The target was a SpoIIAA-like protein from Nannocystis. Its binding site was a largely hydrophobic, helical patch bordered by loops carrying polar and charged residues.

Target sequence: MAITLDLSHVPLALTRFDGDQSLDEVEQYIEHMSEIHARRQPYVGIVWMRRYARNTAHNERIGRWIKDTEESTRRYCLGVAMISQSTGFRFALAAIFLIRPMPCPYLVCGTWSEAIAYARAQAGRGGIQLPELASPWPELA

Starting binder, a helical miniprotein of 74 residues: SVSDKQKEDIKEMMEAARDILPIDEEEISKWESELLDKFAEVNKRENPTPSDYIEPLRWLVDKLRAYVEARDNQ

The predicted pose of the binder on its target:
């Protein structure tokens, strides 16, 4: 699947984007993320952007959801770490977030180690102690 | 001129910006060429350091910001 969301480690949400997603995958991602927000409990996220595929309709759908949930994200998302193994992609994300600020704290990074350390630090500021967790993705070990 | 790694990094950077914001292909191609030229000028300095490349990268961020703001205010 081009979008996977692993919620077995709540309050840590793990997402991977890996290419050309279907609209069904986009809607399923939105549904599951909306369920996280409906819990009204603090959470942290790690997102691996292994491969990003542009699709105007999917971007518009996700953008609407992001806008609609901005206050909920600000209230409950303690932080999100975004992983990309591409130096250029990481710079572009950082630049975009300077232009269109994230509603929650974030880190753009290249490794699992950086991402999980950030997630644990942000969770800790919200009173949540996350366990150390090995990478669920072998390519990021 | 610019190294192969610099070319690859800049290409990836510009493709990501094109796809995420998005930005028209014509503008991306133009800005990619200008950014490569700016990196080439830094490469000509006697002992370039990583911080010497901040200016070209800031230039790109400013271009992206201006483009997005112009589009969003229409």
């Amino acid at each position: 699947m081009a979008i996977t969301l692993d919620l077995s480690h709540v309050p840590l949400a793990l997402t991977r984007f890996d290419g050309d997603q279907s609209l069904d995958e986009v809607e399923q991602y939105i549904e599951h993320m909306s369920e996280i927000h409906a819990r009204r409990q603090p959470y942290v996220g790690i997102v691996w952007m292994r491969r990003y595929a542009r699709n105007t309709a999917h971007n518009e759908r996700i953008g609407r959801w992001i806008k609609d949930t901005e206050e909920s994200t600000r209230r409950y998302c303690l932080g999100v770490a975004m992983i990309s193994q591409s130096t250029g992609f990481r710079f572009a994300l950082a630049a975009i977030f300077l232009i269109r600020p994230m509603p929650c704290p974030y880190l753009v990074c290249g490794t699992w180690s950086e991402a999980i350390a950030y997630a644990r630090a942000q969770a800790g500021r919200g009173g949540i102690q996350l366990p150390e967790l090995a990478s669920p993705w072998p390519e990021l070990a | 001129s610019v190294s192969d790694k610099q070319k690859e990094d800049i290409k990836e950077m510009m493709e990501a910006a094109r796809d995420i914001l998005p930005i028209d292909e014509e503008e991306i191609s133009k800005w990619e060429s200008e950014l490569l030229d700016k990196f080439a000028e830094v490469n000509k300095r006697e002992n370039p350091t990583p911080s010497d490349y901040i200016e070209p990268l800031r230039w790109l961020v400013d271009k992206l910001r201006a483009y997005v703001e112009a589009r969003d205010n229409q």

At the start, the binder's first helix lay across target S86, T87, G88, F89, F91 and I96, reaching Y52 and R54 at its far end. Its third helix met target F91, I99 and R100. All structures and changes in binding described here were predicted by a computational model, not measured. Each round altered the incumbent, the best design up to that point.

## Round 1: A16G

A16G, in the binder's first helix, ranked lower than the starting design and was dropped. The alanine had rested against target F89, and with glycine the binder could not be placed reliably. Glycine removes the methyl group and makes a helix more flexible, either of which may have mattered.

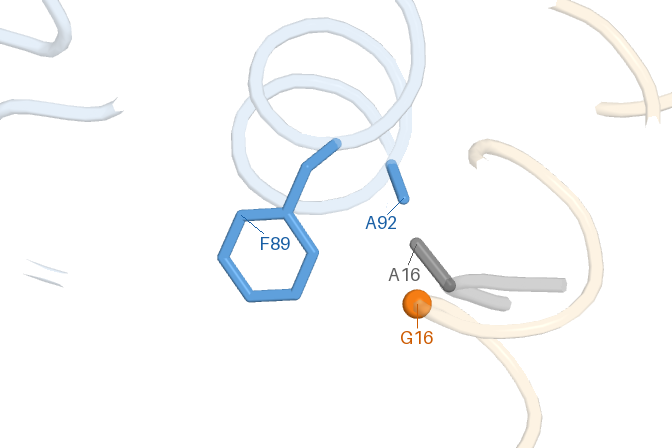
A16G beside target F89 and A92, with the old side chain in gray, the new residue in orange and target residues in blue. The close-ups each come from a single predicted structure, whose polar contacts are dashed; only those that persist from model to model count as bonds in the text.

## Round 2: P22N

P22N, in the loop after the binder's first helix, ranked far higher and became the incumbent. Proline had leaned on target R54, whereas asparagine lay against target N59 and hydrogen-bonded to it. Binder V61 also gained contact with target A95. The benefit could have come from these contacts or from freeing the backbone of proline's ring.

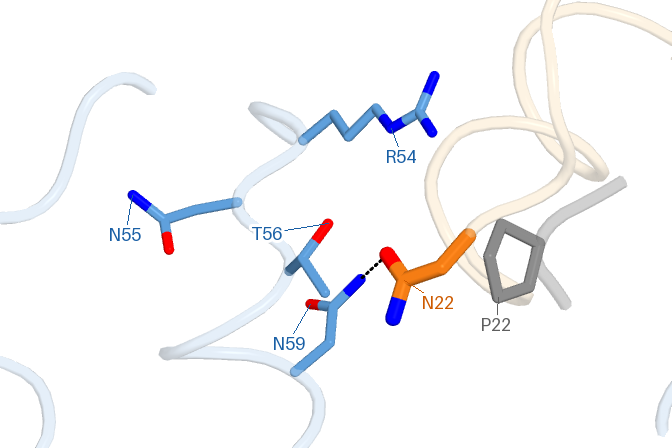
P22N with target R54, N55, T56 and N59.

## Round 3: D9F

The predicted effect of D9F, in the first helix, was positive, and the change was kept. Aspartate had reached only target T87, while phenylalanine covered T87, G88 and F91. An aromatic ring probably suited this spot because it could lie over the exposed glycine backbone and meet another ring without burying a charge.

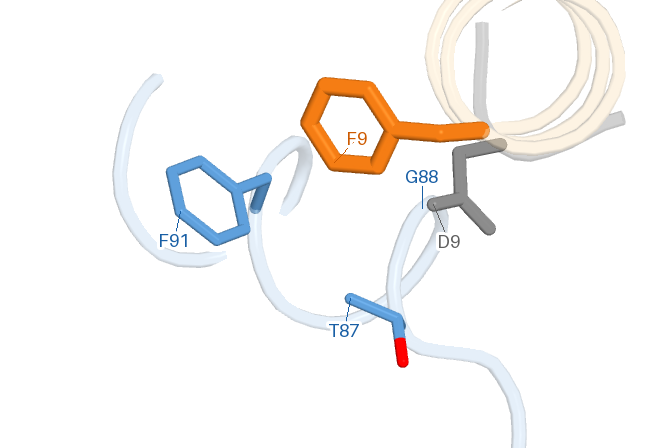
D9F with target T87, G88 and F91.

## Round 4: I20T

By the score, I20T was far inferior to the incumbent and was discarded. Near the end of the first helix, isoleucine had bridged target Y52, F89 and I96; threonine retained only I96. Binder D19 also lost target Y52. A new backbone hydrogen bond from binder I23 to target R54 apparently could not make up for the lost hydrophobic packing.

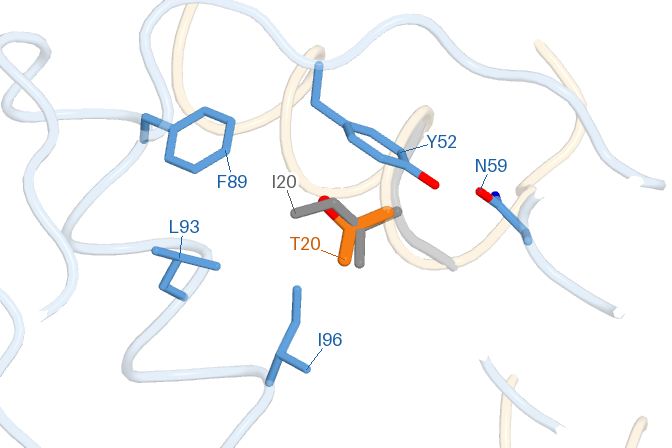
I20T among target Y52, F89, L93 and I96.

## Round 5: A16Y

A16Y ranked far lower and was rejected. The binder shifted, placing the tyrosine against target I96 and I99 instead of F89. Binder F9 lost target T87 and G88, and binder E12 lost its hydrogen bond to target S86, with binder K5 and E8 taking over those partners. Taken with the glycine result, this suggested a space that fitted a methyl group but not a ring.

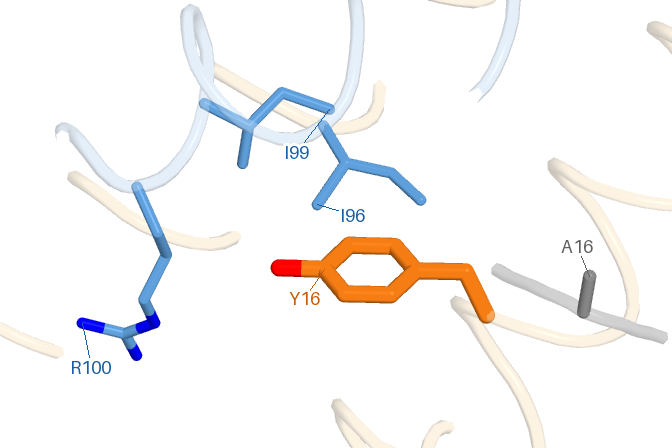
A16Y near target I96, I99 and R100, with the old binder laid onto the new pose.

## Round 6: I23N

The loop change I23N had a strongly negative predicted effect and was not kept. Isoleucine had only grazed target R54, yet the variant had no dependable binding position. So faint a contact did not explain the drop. The isoleucine may instead have supported the binder's own turn between helices.

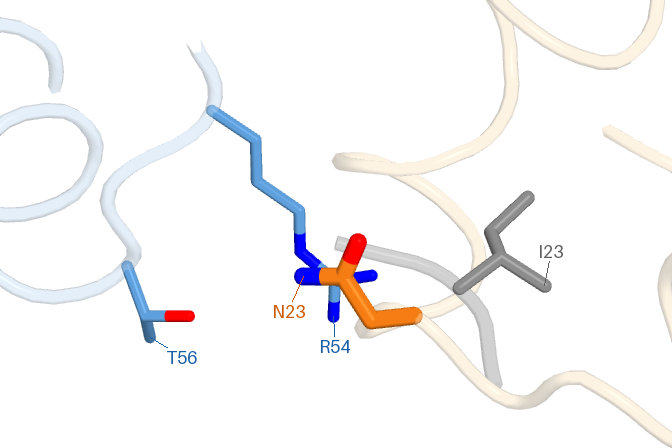
I23N near target R54 and T56, with the variant laid onto the earlier design's pose.

## Round 7: N22G

N22G ranked about level with the incumbent, which stayed. The asparagine had contacted target T56 and N59, with a hydrogen bond to the latter. Glycine merely brushed T56, and binder D19 lost target Y52. Since the side chain was dispensable, the gain in round 2 probably owed more to removing proline.

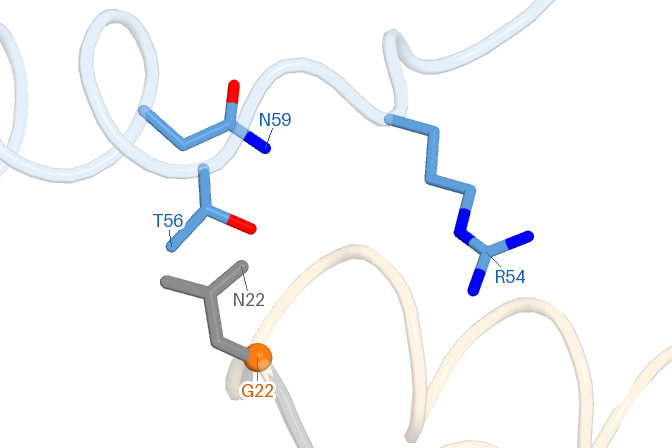
N22G with target R54, T56 and N59.

## Round 8: I20Q

I20Q was inferior by the score, so isoleucine remained. Like threonine, glutamine held on to target I96 but lost Y52 and F89. A short and a long polar side chain had now given up the same aromatic neighbours, suggesting that this part of the target favored a bulky nonpolar partner.

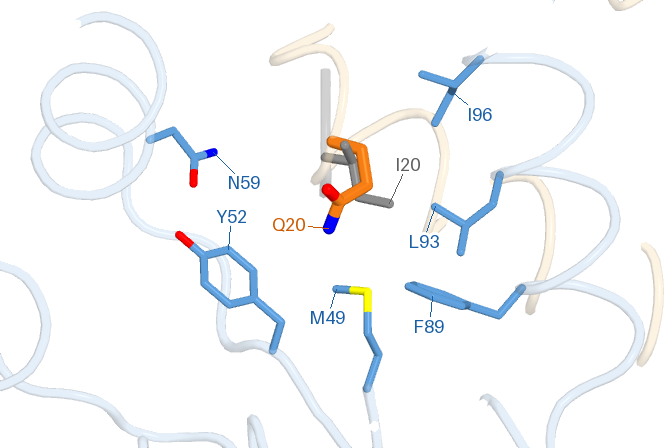
I20Q among target Y52, F89, L93 and I96.

## Round 9: N22S

The predicted effect of N22S was neutral, and asparagine was retained. Serine preserved the hydrogen bond to target N59 but not the packing against T56 and N59, while binder I20 picked up target L93. As glycine had done about as well without that hydrogen bond, it seemed to contribute little.

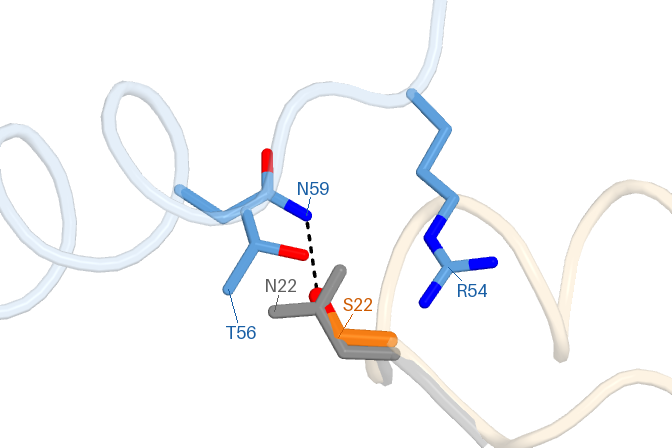
N22S with target R54, T56 and N59.

## Round 10: E12D

E12D, in the first helix, left the ranking essentially unchanged and was not adopted. Both acids hydrogen-bonded to target S86 and sat against G88. The carboxylate could evidently reach this polar edge of the site on a side chain one carbon shorter.

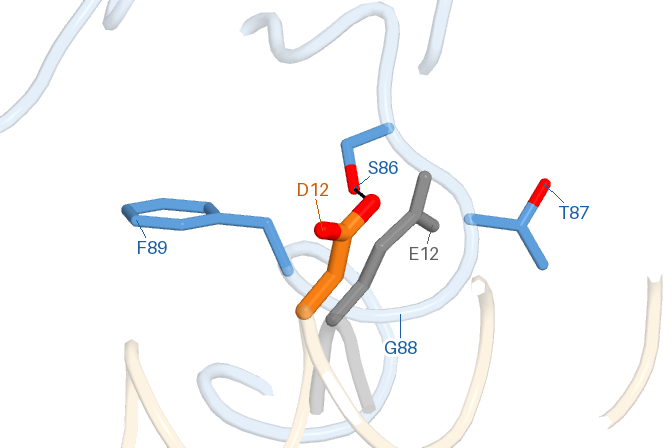
E12D with target S86, T87, G88 and F89.

## Round 11: M13Y

M13Y, in the first helix, was superior by the score and joined P22N and D9F in the incumbent. Tyrosine touched the same target residues as methionine, G88, F91 and A92, while binder D19 lost target Y52. The contacts alone did not account for the gain, though a flat, rigid ring may have covered this surface more fully than a flexible chain.

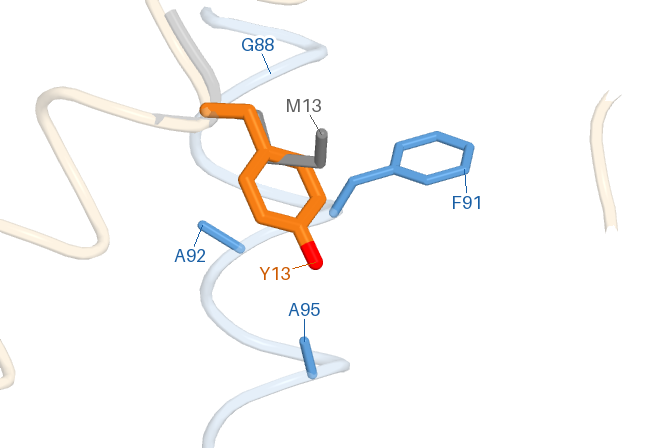
M13Y with target G88, F91, A92 and A95.

## Round 12: A17T

A17T ranked neither clearly higher nor lower, and alanine stayed. In the first helix, threonine turned a glancing contact with target A92 into closer packing. Any benefit may have been offset by its polar hydroxyl or its weaker tendency to form helices.

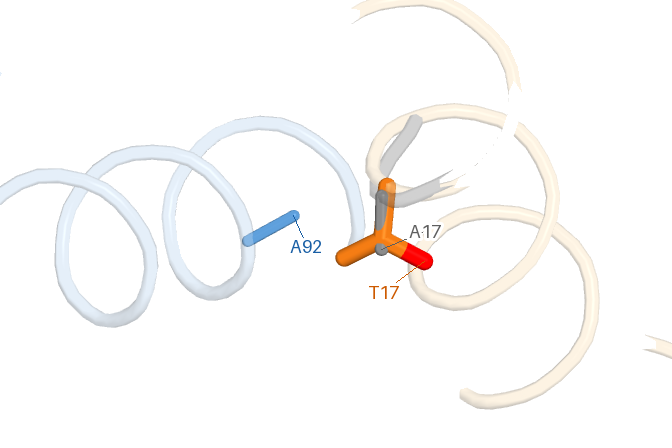
A17T beside target A92.

## Round 13: E25V

E25V, in the second helix, was roughly equivalent by the score and was set aside. Glutamate had only skimmed target R54, and valine made no lasting contact with the target, although binder D19 regained target Y52. The position probably lay too far out for its charge to matter much.

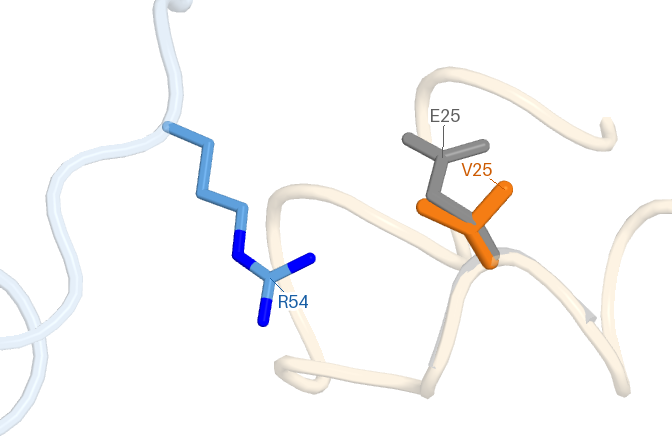
E25V near target R54.

## Round 14: E12D

Tried again, now with binder Y13 present, E12D had no clear predicted effect, and glutamate remained. Aspartate kept the hydrogen bond to target S86 and the contact with G88. It lacked a hydrogen bond that glutamate made to the G88 backbone in this incumbent, so that bond appeared to add little.

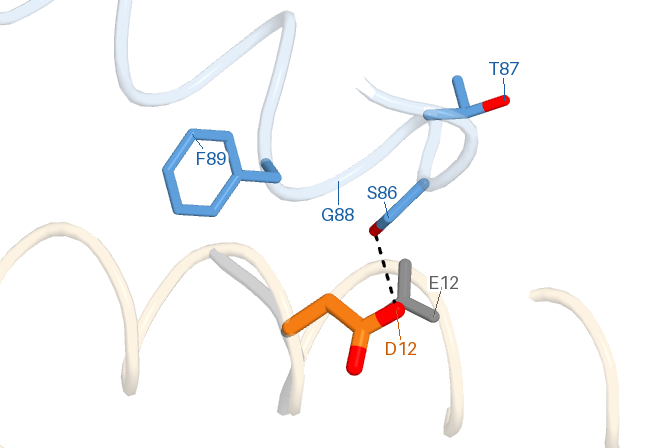
E12D beside target S86, T87, G88 and F89.

## Round 15: I23D

I23D ranked far lower than the incumbent and was discarded. As with asparagine, replacing an isoleucine that hardly met target R54 left the binder's placement uncertain. Even a charge complementary to the arginine did not help, which supported the inference that the binder's loop needed a hydrophobic residue here to hold its shape.

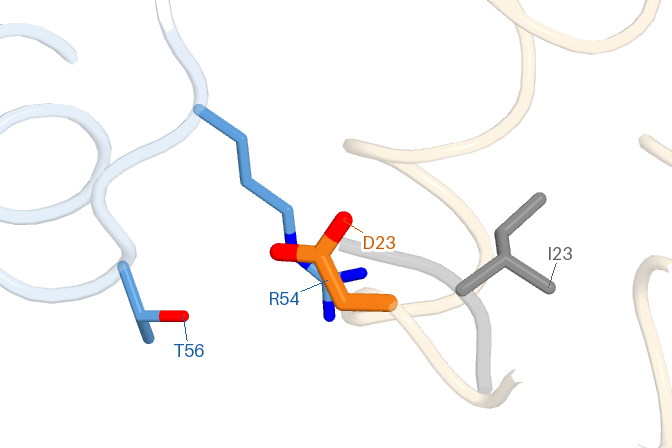
I23D near target R54 and T56, with the variant laid onto the earlier design's pose.

## Round 16: N22H

By the score, N22H was on a par with the incumbent and did not replace it. Histidine stayed against target T56 but lost N59. Binder D19 traded target R54 for Y52 and lost its backbone hydrogen bond to target N59. The similar showing of asparagine, glycine, serine and histidine again pointed to proline as the original handicap.

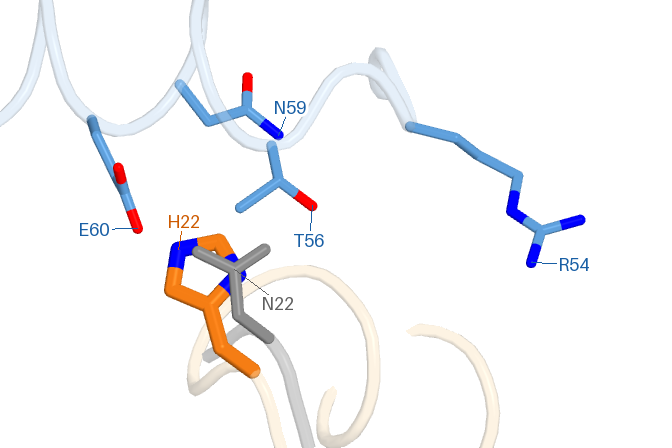
N22H with target R54, T56, N59 and E60.

## Round 17: D19Y

D19Y, late in the first helix, ranked about the same and was not carried forward. Tyrosine added target Y52 while keeping R54 and the backbone hydrogen bond to N59. Binder E15 gained a salt bridge to target R54, binder R18 no longer sat close to that like charge, and binder L21 reached target R100. However, binder I20 lost target Y52, and binder N22 switched its hydrogen bond from target N59 to E60. The gains and losses may have cancelled.

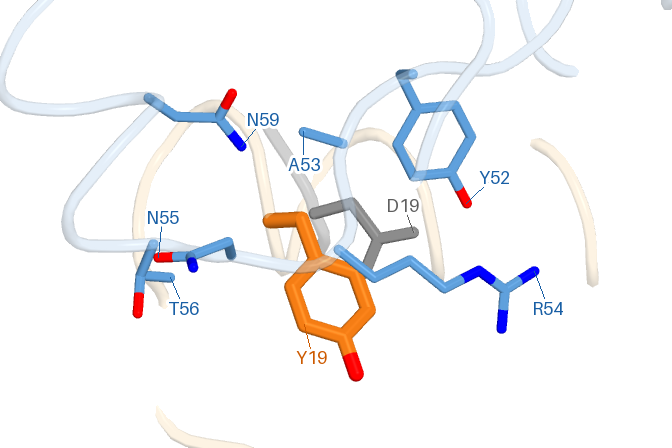
D19Y with target Y52, R54, T56 and N59.

## Round 18: F9Y

F9Y had a negative predicted effect, so phenylalanine stayed. Tyrosine still covered target T87, G88 and F91, but binder L57 in the third helix lost its contact with F91. The added hydroxyl may have been costly to bury, or may have disturbed how the two helices enclosed that ring.

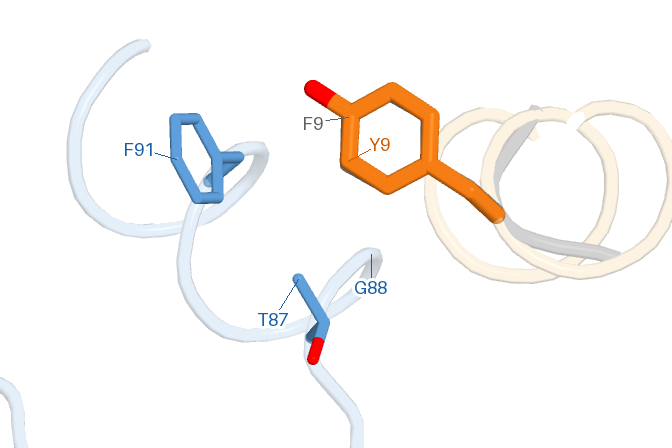
F9Y with target T87, G88 and F91.

## Round 19: L64K

L64K, in the third helix, was far inferior by the score and was rejected. Leucine had lightly touched target I99, lysine made similarly faint contact with A95 and I99, and binder V61 gained target L98. These small differences did not explain the loss. A plausible cause was a charge placed between the binder's core and the hydrophobic target surface.

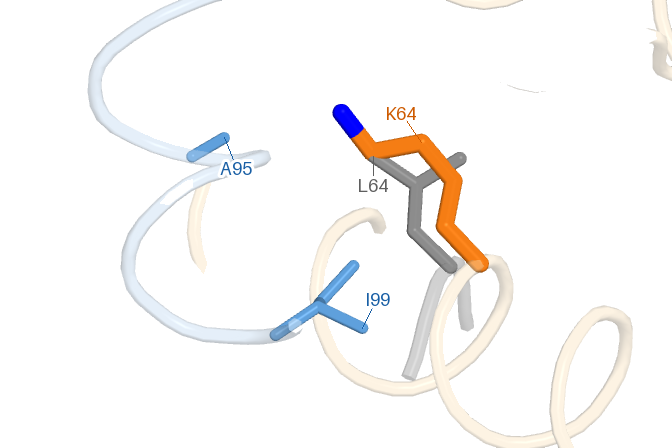
L64K near target A95 and I99.

## The resulting design

The best design carried D9F, M13Y and P22N. It ranked far higher than the start, and its interface was predicted with confidence.

Final sequence: SVSDKQKEFIKEYMEAARDILNIDEEEISKWESELLDKFAEVNKRENPTPSDYIEPLRWLVDKLRAYVEARDNQ

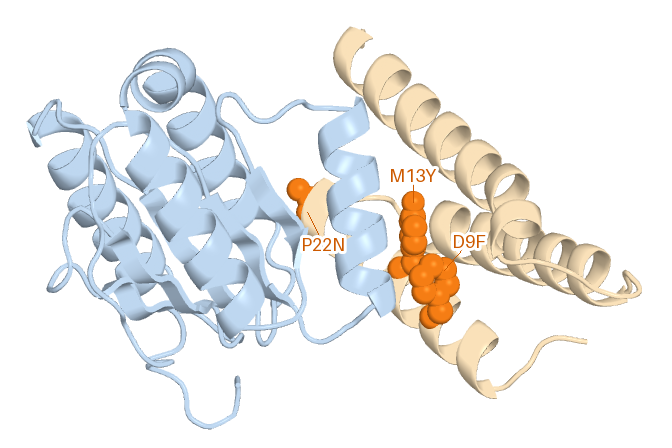
The final complex, with the target in pale blue, the binder in pale orange and side chains that differ from the start as orange spheres.

## What the target wanted from a binder

The predictions favored hydrophobic and aromatic coverage by the binder's first helix. That meant phenylalanine rather than aspartate or tyrosine at position 9, and tyrosine rather than methionine at 13, both over target G88 and F91. Alanine suited position 16 against target F89, and isoleucine suited 20 among target Y52, F89 and I96. Either acid served at 12 opposite target S86, while the changes tried at 17, 19 and 25 made little difference.

From the third helix, binder L57, V61, R65 and V68 covered target F91, A95 and I99, and binder D72 formed a salt bridge with target R100. None of these was varied, so their preferences remained untested.

For predicted binding, the things to avoid were proline at binder position 22, glycine or a large ring at 16, and polar residues at 20. The predictions also favored keeping binder I23 and L64 hydrophobic, even though both made little contact with the target.